Scientist: The target is a bacterial noncanonical pyrimidine nucleotidase of the YjjG family: MSDLKPKFIYFDLDDTLLDHKKAEQNGLKDVHRHFEEFNDISLDSLIATYHTINKGLWEEYGRGEIDRHILHRRRFEETFIELGISAALYEEAGKVYMNYYRNHWEWIAGAEEAFDRIRATYNVGIITNGFAETQWMKIKQFGFEEMVSQIVISEEIGVMKPHPKIFDHSTELVGIERSDILYVGDSLTSDVEGGKAAGWKVAWYTSNPDKKGIELADIVFNDFEELIDRIKA

The starting nanobody, numbered sequentially along its chain, is: EVQLVESGGGLVQPGGSLRLSCAASGRTNLLNAIGWFRQAPGQEREFVALINNFNGKTDYSDSAKGRFTISRDNAKNTVYLQMNSLKPEDTGVYFCAAIRIVRYEKIYWGQGTQVTVSS

Folding the sequences together gives this model.
């Protein structure tokens, strides 16, 4: 059976509906342009170094080993040290990044139209890992509060996806059988593994599927028209 | 925006029955719950009954349990309160309420319908 008929659909926000990767890359481009200390350092080096360090810091944050202030400081402090730039610039770099990052938020191609078609047929919600202030800015800018019936942000719950508590909470909010909830997301660990472990159906948005995710996910797609066809939206 | 229109209030003798209706319009699919509150003269509004918009679960105040039944007709987008075994203490203005909780609770209120239980 290729068709799913969920009773409620939760969406991941970043890199599923909104192009966080593009916004992050553009924010880093603005940091690179802002500091003359980058004259001999390529943008690609900055992006690659930042991504490696930031990923590790988010993993520490998710385990409760560091708080958001340490994460915000260290992601630029450690990146600059690795690139041979004064770590003392971390505070200014953080401010420059955040000011530009939030000006680069855009829909993923095809996602806005698909989201509008899906929410005309289904009750929908959002589950997102991130800091409450930042995620609510995205929600306000794109009008999600007027589009969805539930919004769940990891910082407000106290744990991040794939921790079962955030999925259990999200299930309780709608009071629908777990097998009747569809989760749409891009992350193999946070969204696919987390959603399947919660007993939900999962639609995995990815251009680079691997064998593990194909075996776990109920739908694998890289074109939102495929998702619409599979749920009959 | 959500609009709520109540009907079905009136005068009834103790032990009698009434059925209140609340017709909802606007963006009702985003609501968490719809239900009823009441207000006796000189008193604060008090909870009577709610029905959850997603799973249909009902919740009742202690005074309503066993006597009142809340129900929903999805085709008409209407919520009903069947009130049986009415007592003089049930007298008051009954307000339909629609509840939405995203970050903060927001309650949309109808204008109310009078219920009077007296000999």
């Amino acid at each position: 059976m290729s068709d799913l008929k969920p009773k409620f659909i939760y969406f991941d926000l970043d890199d599923t509906l909104l192009d966080h990767k593009k916004a992050e890359q553009n924010g880093l481009k603005d940091v690179h342009r802002h500091f003359e200390e980058f004259n001999d350092i390529s943008l690609d080096s900055l992006i690659a170094t930042y991504h490696t360090i930031n990923k590790g810091l988010w993993e520490e944050y998710g385990r409760g080993e560091i708080d958001r202030h340490i994460l915000h400081r260290r992601r630029f402090e450690e990146t600059f040290i690795e690139l041979g730039i004064s770590a003392a610039l971390y505070e200014e770099a953080g401010k420059v990044y955040m000011n530009y990052y939030r000006n680069h938020w855009e829909w993923i191609a095809g996602a806005e139209e698909a989201f509008d078609r899906i929410r005309a047929t289904y009750n929908v919600g959002i589950i997102t890992n991130g800091f409450a202030e930042t995620q609510w800015m995205k929600i306000k800018q794109f009008g999600f509060e007027e589009m969805v019936s539930q919004i769940v942000i990891s910082e407000e719950i106290g744990v991040m996806k794939p921790h079962p508590k955030i999925f259990d909470h999200s299930t309780e909010l709608v009071g629908i059988e777990r097998s009747d909830i569809l989760y749409v997301g891009d992350s193999l660990t946070s969204d696919v593994e987390g959603g399947k472990a919660a007993g939900w159906k999962v639609a995995w948005y990815t251009s680079n599927p691997d064998k593990k995710g194909i075996e776990l996910a109920d739908i694998v797609f890289n074109d939102f028209e495929e998702l619409i066809d599979r749920i009959k939206a | 925006e959500v609009q709520l229109v109540e009907s079905g209030g009136g005068l009834v003798q103790p032990g009698g029955s009434l059925r209140l209706s609340c017709a909802a319009s606007g963006r009702t699919n985003l609501l968490n719950a719809i239900g009823w509150f009441r207000q006796a003269p000189g008193q604060e509004r008090e909870f009577v009954a709610l029905i959850n918009n997603f799973n249909g679960k009902t919740d009742y105040s202690d005074s309503a349990k066993g006597r009142f039944t809340i129900s929903r007709d999805n085709a008409k987008n209407t919520v009903y309160l069947q009130m049986n075994s009415l007592k003089p203490e049930d007298t008051g203005v009954y307000f339909c309420a629609a509840i939405r909780i995203v970050r903060y609770e927001k309650i949309y209120w109808g204008q109310g319908t009078q219920v009077t239980v007296s000999s």

Colleague: All structures and binding effects here are computed predictions, not measurements.

Scientist: Does Asn55 to Ser, in the binder's CDR2, hurt binding?

Colleague: No, it's predicted to help, and we keep it. Asn55 rests against the target's Gly175 and hydrogen-bonds to its backbone, while serine only grazes Gly175 and Ile176. A smaller side chain may fit this loop more easily, but the contacts don't explain the gain.

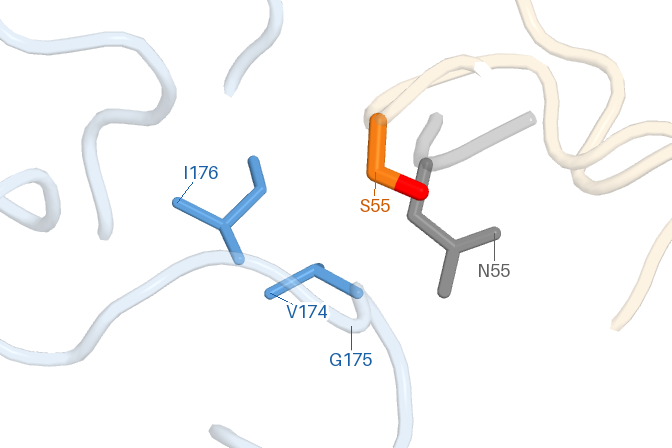
Asn55 to Ser beside target Val174, Gly175 and Ile176, with the old side chain gray, the new one orange and target residues blue. In every panel, a dashed line is a polar contact in that particular model; the text goes by what most predictions agree on, which may be fewer bonds.

Scientist: Before I order Leu30 to Ile, Phe54 to Met and Lys57 to Arg together, do they hurt binding?

Colleague: Yes, predicted binding suffers, so we keep only Ser55. In CDR1, Leu30 lies against target Glu146 and Val148. In CDR2, Phe54 nestles among target Phe8, Asn123, Ser149, Val174 and Ile176, while Lys57 is peripheral. The variant can't be placed reliably, leaving the cause unclear.

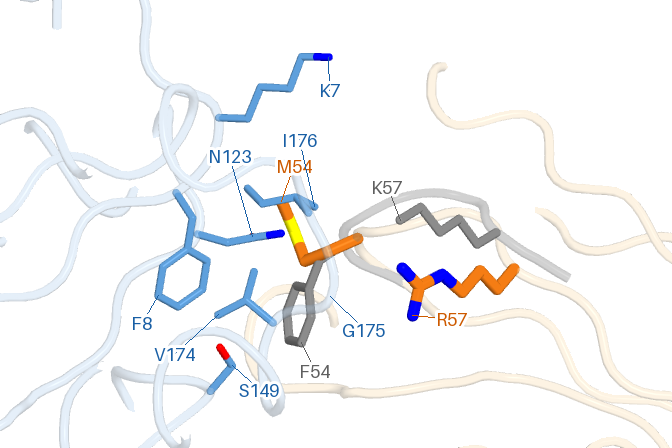
Phe54 to Met and Lys57 to Arg, with target residues including Phe8, Asn123 and Val174.

Scientist: With Arg100 to Ser, Ile101 to Thr and Val102 to Thr in CDR3, does the binder hold on as well?

Colleague: No, its modelled hold is far weaker, with no dependable pose. Arg100 hydrogen-bonds to the backbone of target Glu145 and Val148, Ile101 makes slight contact, and Val102 leans on target Ile151. Serine may be too short for those bonds, and threonine too polar beside Ile151, but the effects aren't separable.

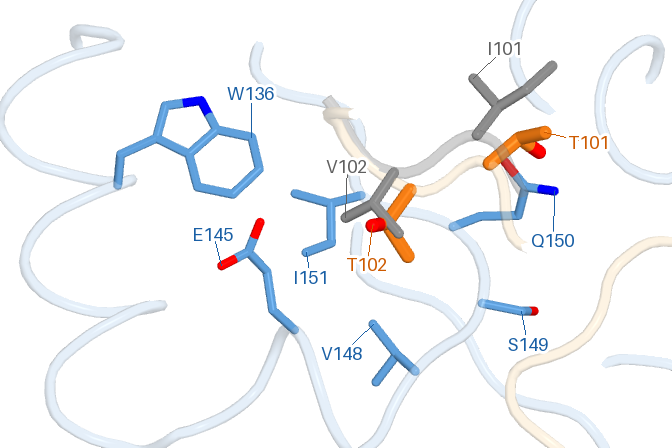
Val102 to Thr and Ile101 to Thr near target Ser149, Gln150 and Ile151.

Scientist: Would Leu30 to Ile, Phe54 to Met and Arg100 to His count as affinity maturation?

Colleague: Yes, predicted affinity rises, making this the best design so far. Ile30 keeps target Val148 and trades Glu146 for Met147. Met54 occupies the same largely hydrophobic patch, gaining target Lys7 and losing Ser149. His100 preserves the backbone bonds to target Glu145 and Val148 with a more compact side chain.

Elsewhere, binder Asn29 and Asn32 gain hydrogen bonds to the backbone of target Arg119 and Ser149, respectively. Binder Arg27 loses its salt bridge to target Glu146 and sits near Arg119, and binder Arg103 loses its bridge to target Glu156. This round alone can't credit any one swap.

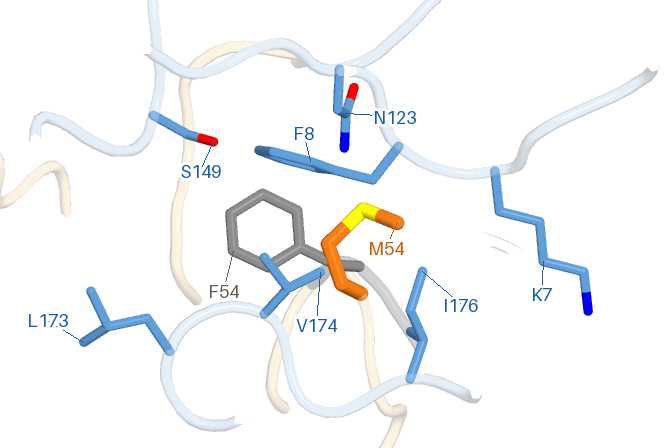
Phe54 to Met among target residues including Lys7, Phe8, Asn123, Val174 and Ile176.

Scientist: Does Lys57 to Arg alone make this a better binder?

Colleague: No, it's predicted to be about the same, so Lys57 stays. Neither side chain makes lasting contact with the target. However, this variant differs from the second round's only in having His100 for Arg100, which points to histidine as helpful in this background.

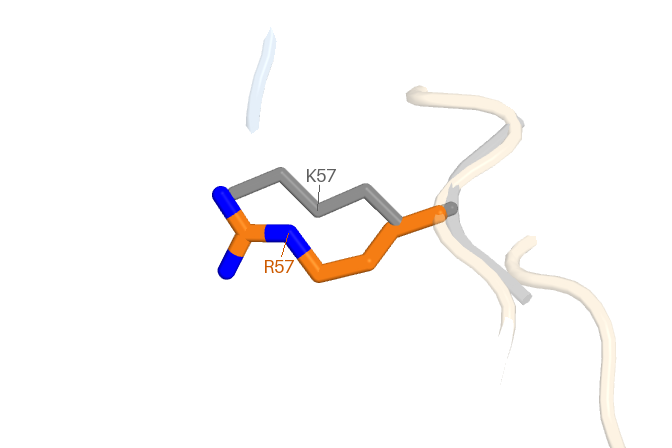
Lys57 to Arg, with no target residue close enough to draw.

Scientist: Do Met54 to Leu, Arg103 to Phe and Tyr108 to Pro hurt binding?

Colleague: Yes, computed binding falls sharply, and we drop them. Met54 fills the patch around target Phe8, while in CDR3 Arg103 lies against target Trp136 and Tyr108 brushes target Glu146. The new contacts are uncertain. Branched leucine might fit poorly, phenylalanine gives up any cation-aromatic attraction, and proline could distort the loop.

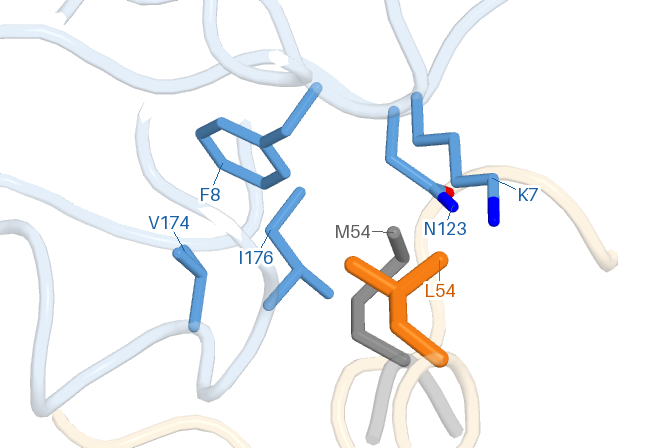
Met54 to Leu beside target Lys7, Phe8, Asn123, Val174 and Ile176.

Scientist: Before Arg103 to Thr and Tyr108 to Arg go on the order sheet, do they cost binding?

Colleague: Yes, a great deal in the prediction, so neither stays. No convincing arrangement emerges. Threonine probably can't cover target Trp136 as the long Arg103 does, though replacing Tyr108 might also disturb CDR3 despite its light contact.

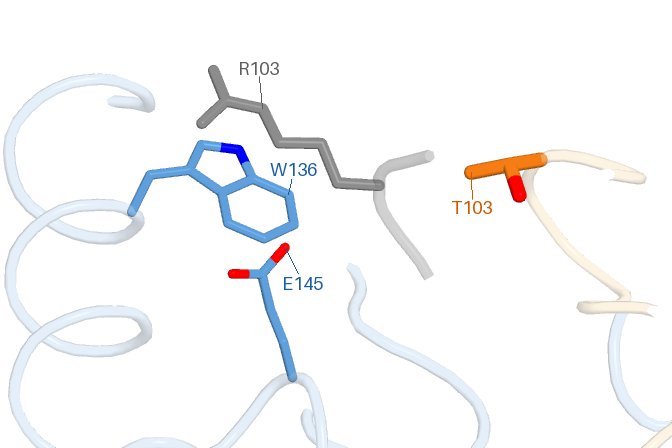
Arg103 to Thr near target Trp136 and Glu145, overlaid on the earlier design's pose.

Scientist: Does a variant with His100 to Phe, Lys106 to Ile and Tyr108 to Asn hold on as well as before?

Colleague: No, it's expected to hold far less well, and its placement is unresolved. Phenylalanine's ring can't hydrogen-bond to the target backbone as histidine's can, and isoleucine can't replace the salt bridge from CDR3's Lys106 to target Glu146. Either loss could matter, as could losing Tyr108.

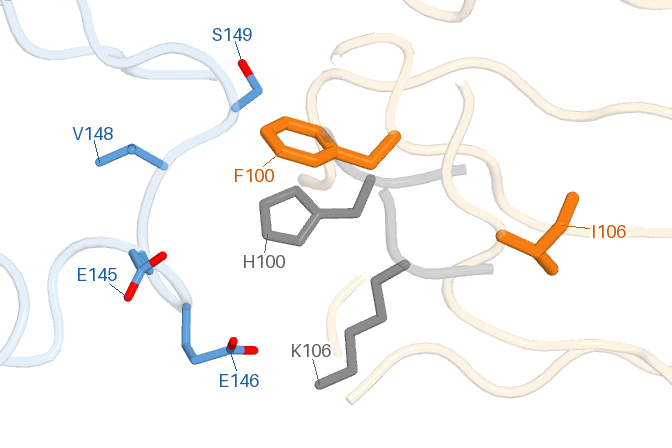
His100 to Phe and Lys106 to Ile near target Glu145, Glu146 and Val148, overlaid on the earlier design's pose.

Scientist: Would Asn32 to Gln, Ser55 to Asp and Tyr104 to Lys mature affinity?

Colleague: No, they erode predicted affinity severely. In the best design so far, Asn32 bonds to the backbone of target Ser149, Ser55 now sits against target Gly175, and CDR3's Tyr104 skims target Glu145. Glutamine may overshoot that bond, or aspartate may put charge too near the backbone, but without a trustworthy pose these are guesses.

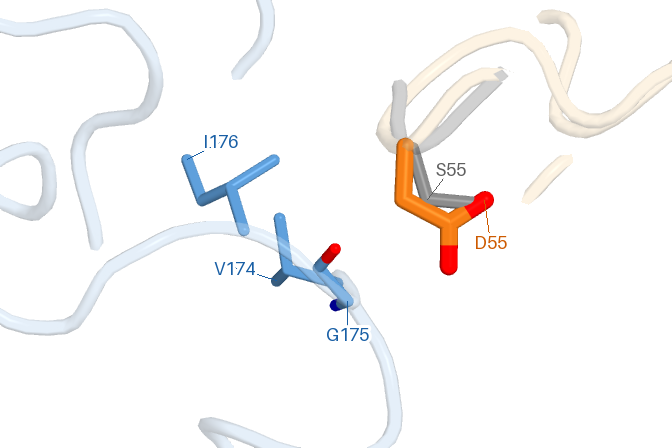
Ser55 to Asp near target Val174, Gly175 and Ile176, overlaid on the earlier design's pose.

Scientist: Does changing Met54 back to Phe improve the binder?

Colleague: No, predicted binding is essentially unchanged, and Met54 stays. Phenylalanine keeps target Phe8, Asn123 and Val174, trading Lys7 and Ile176 for Ser149. The patch seems to accept either hydrophobic side chain, so methionine probably isn't behind the fourth round's gain.

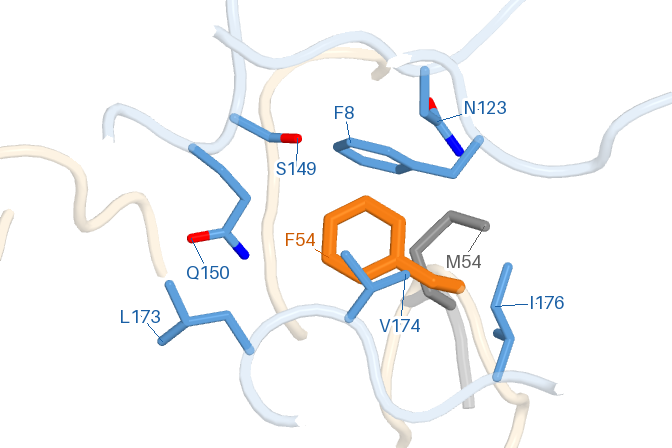
Met54 to Phe among target residues including Phe8, Asn123, Ser149 and Val174.

Scientist: Do Met54 to Asp and Ser55 to Asp hurt binding?

Colleague: Yes, modelled binding is far worse, with no settled position on the target. These residues face the target's Phe8 patch and Gly175. Neighbouring carboxylates would likely be costly to strip of water there, and methionine's nonpolar surface is gone.

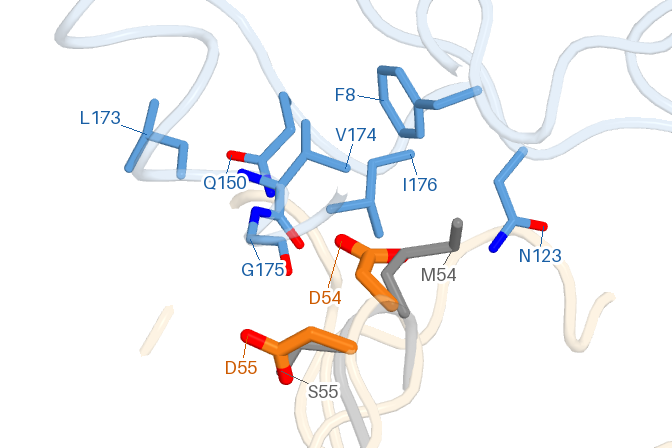
Met54 to Asp and Ser55 to Asp near target Phe8, Val174 and Gly175, overlaid on the earlier design's pose.

Scientist: Before I order Arg27 to Ile, Met54 to Tyr and Arg103 to Tyr, does binding suffer?

Colleague: Yes, it's predicted to suffer greatly, and the new contacts can't be read. Removing CDR1's Arg27 should ease repulsion from target Arg119, but any benefit is outweighed. Tyrosine's hydroxyl may suit the Phe8 patch poorly, or its ring may not replace arginine against target Trp136.

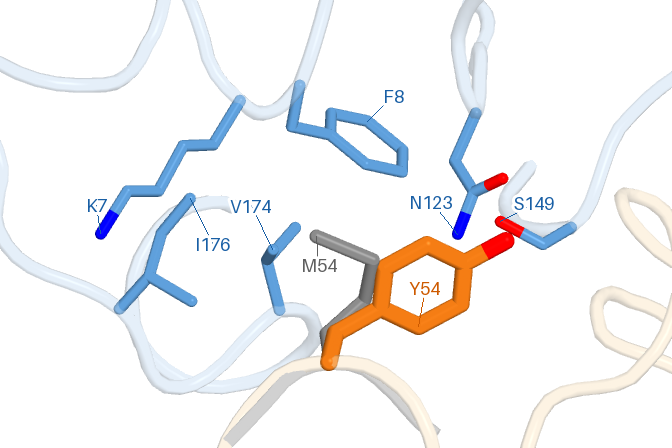
Met54 to Tyr near target Phe8, Asn123 and Val174, overlaid on the earlier design's pose.

Scientist: With Arg103 to Pro and Tyr108 to Phe, is the hold as good as before?

Colleague: No, the computed hold is much weaker, and no reliable pose appears. Tyr108 to Phe is a conservative swap at the margin, so suspicion falls on proline, which removes the long side chain beside target Trp136 and constrains CDR3's backbone. That remains an inference.

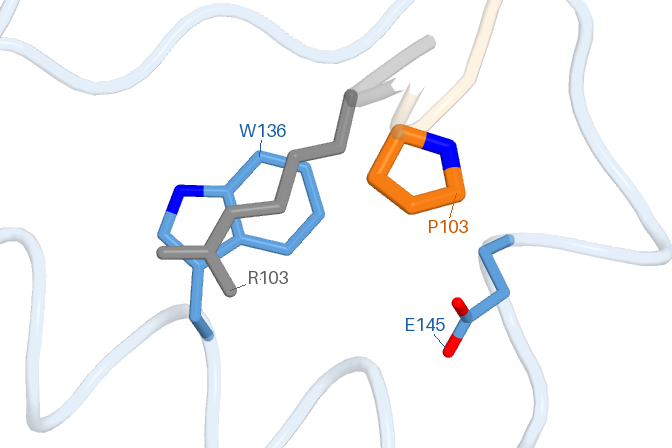
Arg103 to Pro beside target Trp136 and Glu145.

Scientist: Would Arg27 to Asn with Ile101 to Tyr be affinity-maturing?

Colleague: Yes, predicted affinity improves, and both join the best design so far. Arg27 sits near the target's similarly positive Arg119, whereas neutral Asn27 hydrogen-bonds to the backbone of target Glu146. Binder position 101 only grazes target Ser149 either way. Asn27 is the likelier contributor, though it isn't tested alone.

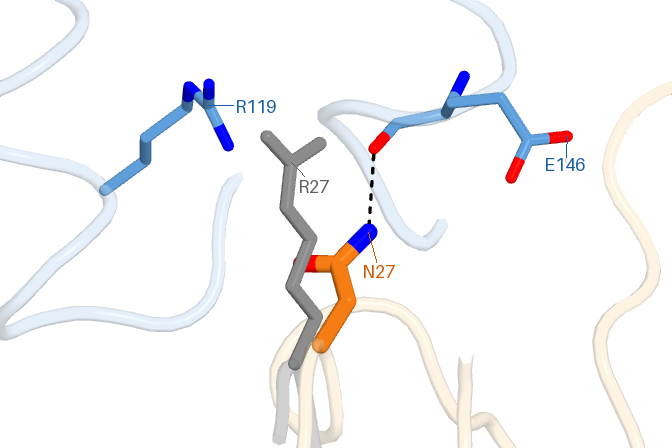
Arg27 to Asn near target Arg119 and Glu146.

Scientist: Does Lys57 to Arg make this version a better binder?

Colleague: No, the prediction is about the same, and Lys57 stays. Again, neither residue steadily engages the target, which probably explains the indifference.

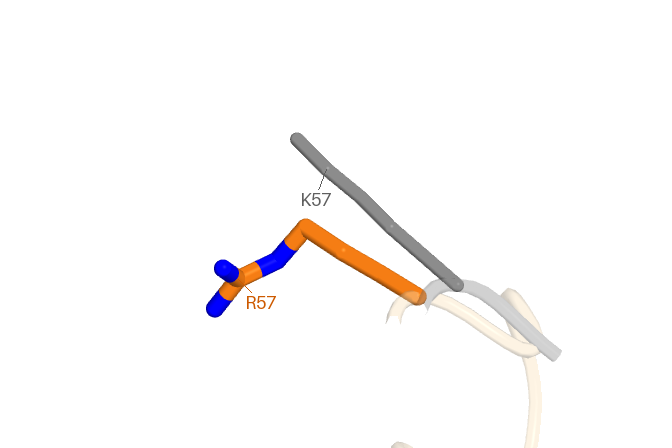
Lys57 to Arg, with no target residue near enough to show.

Scientist: Which design comes out best overall?

Colleague: The one carrying Arg27 to Asn, Leu30 to Ile, Phe54 to Met, Asn55 to Ser, Arg100 to His and Ile101 to Tyr: EVQLVESGGGLVQPGGSLRLSCAASGNTNILNAIGWFRQAPGQEREFVALINNMSGKTDYSDSAKGRFTISRDNAKNTVYLQMNSLKPEDTGVYFCAAIHYVRYEKIYWGQGTQVTVSS

It's predicted to bind far better than the start, with moderate confidence in the modelled interface.

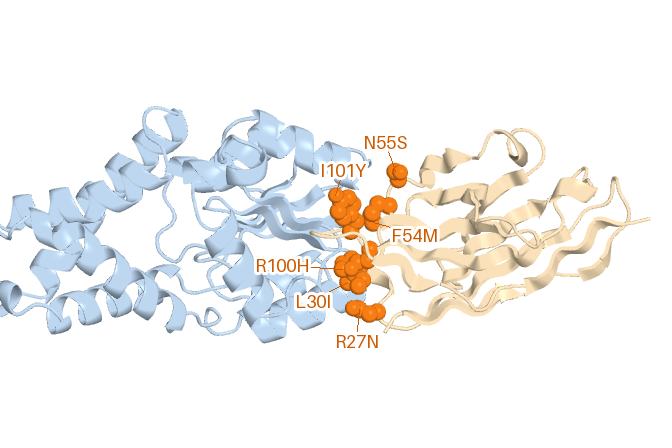
The final complex, with the target pale blue, the binder pale orange and side chains that differ from the start as orange spheres.

Scientist: So what does this target want from a binder?

Colleague: The predictions favor hydrogen bonds to its backbone, flanked by hydrophobic contact. Binder Asn27, Asn32 and His100 bond along the target stretch from Glu145 to Ser149, and binder Asn29 reaches target Arg119. Aliphatic Ile30 and Val102 on the binder sit against target Val148 and its neighbours. Binder position 54 does well with methionine or phenylalanine against the target's Phe8 patch, and 55 with a small serine beside target Gly175. Position 57 takes lysine or arginine equally.

They also favor keeping binder Arg103 against target Trp136, Lys106 paired with target Glu146, and Tyr108 in place. They discourage aspartates at binder 54 and 55, prolines at 103 and 108, and positive charge near target Arg119. Those preferences come from combined swaps, so each position's share remains uncertain.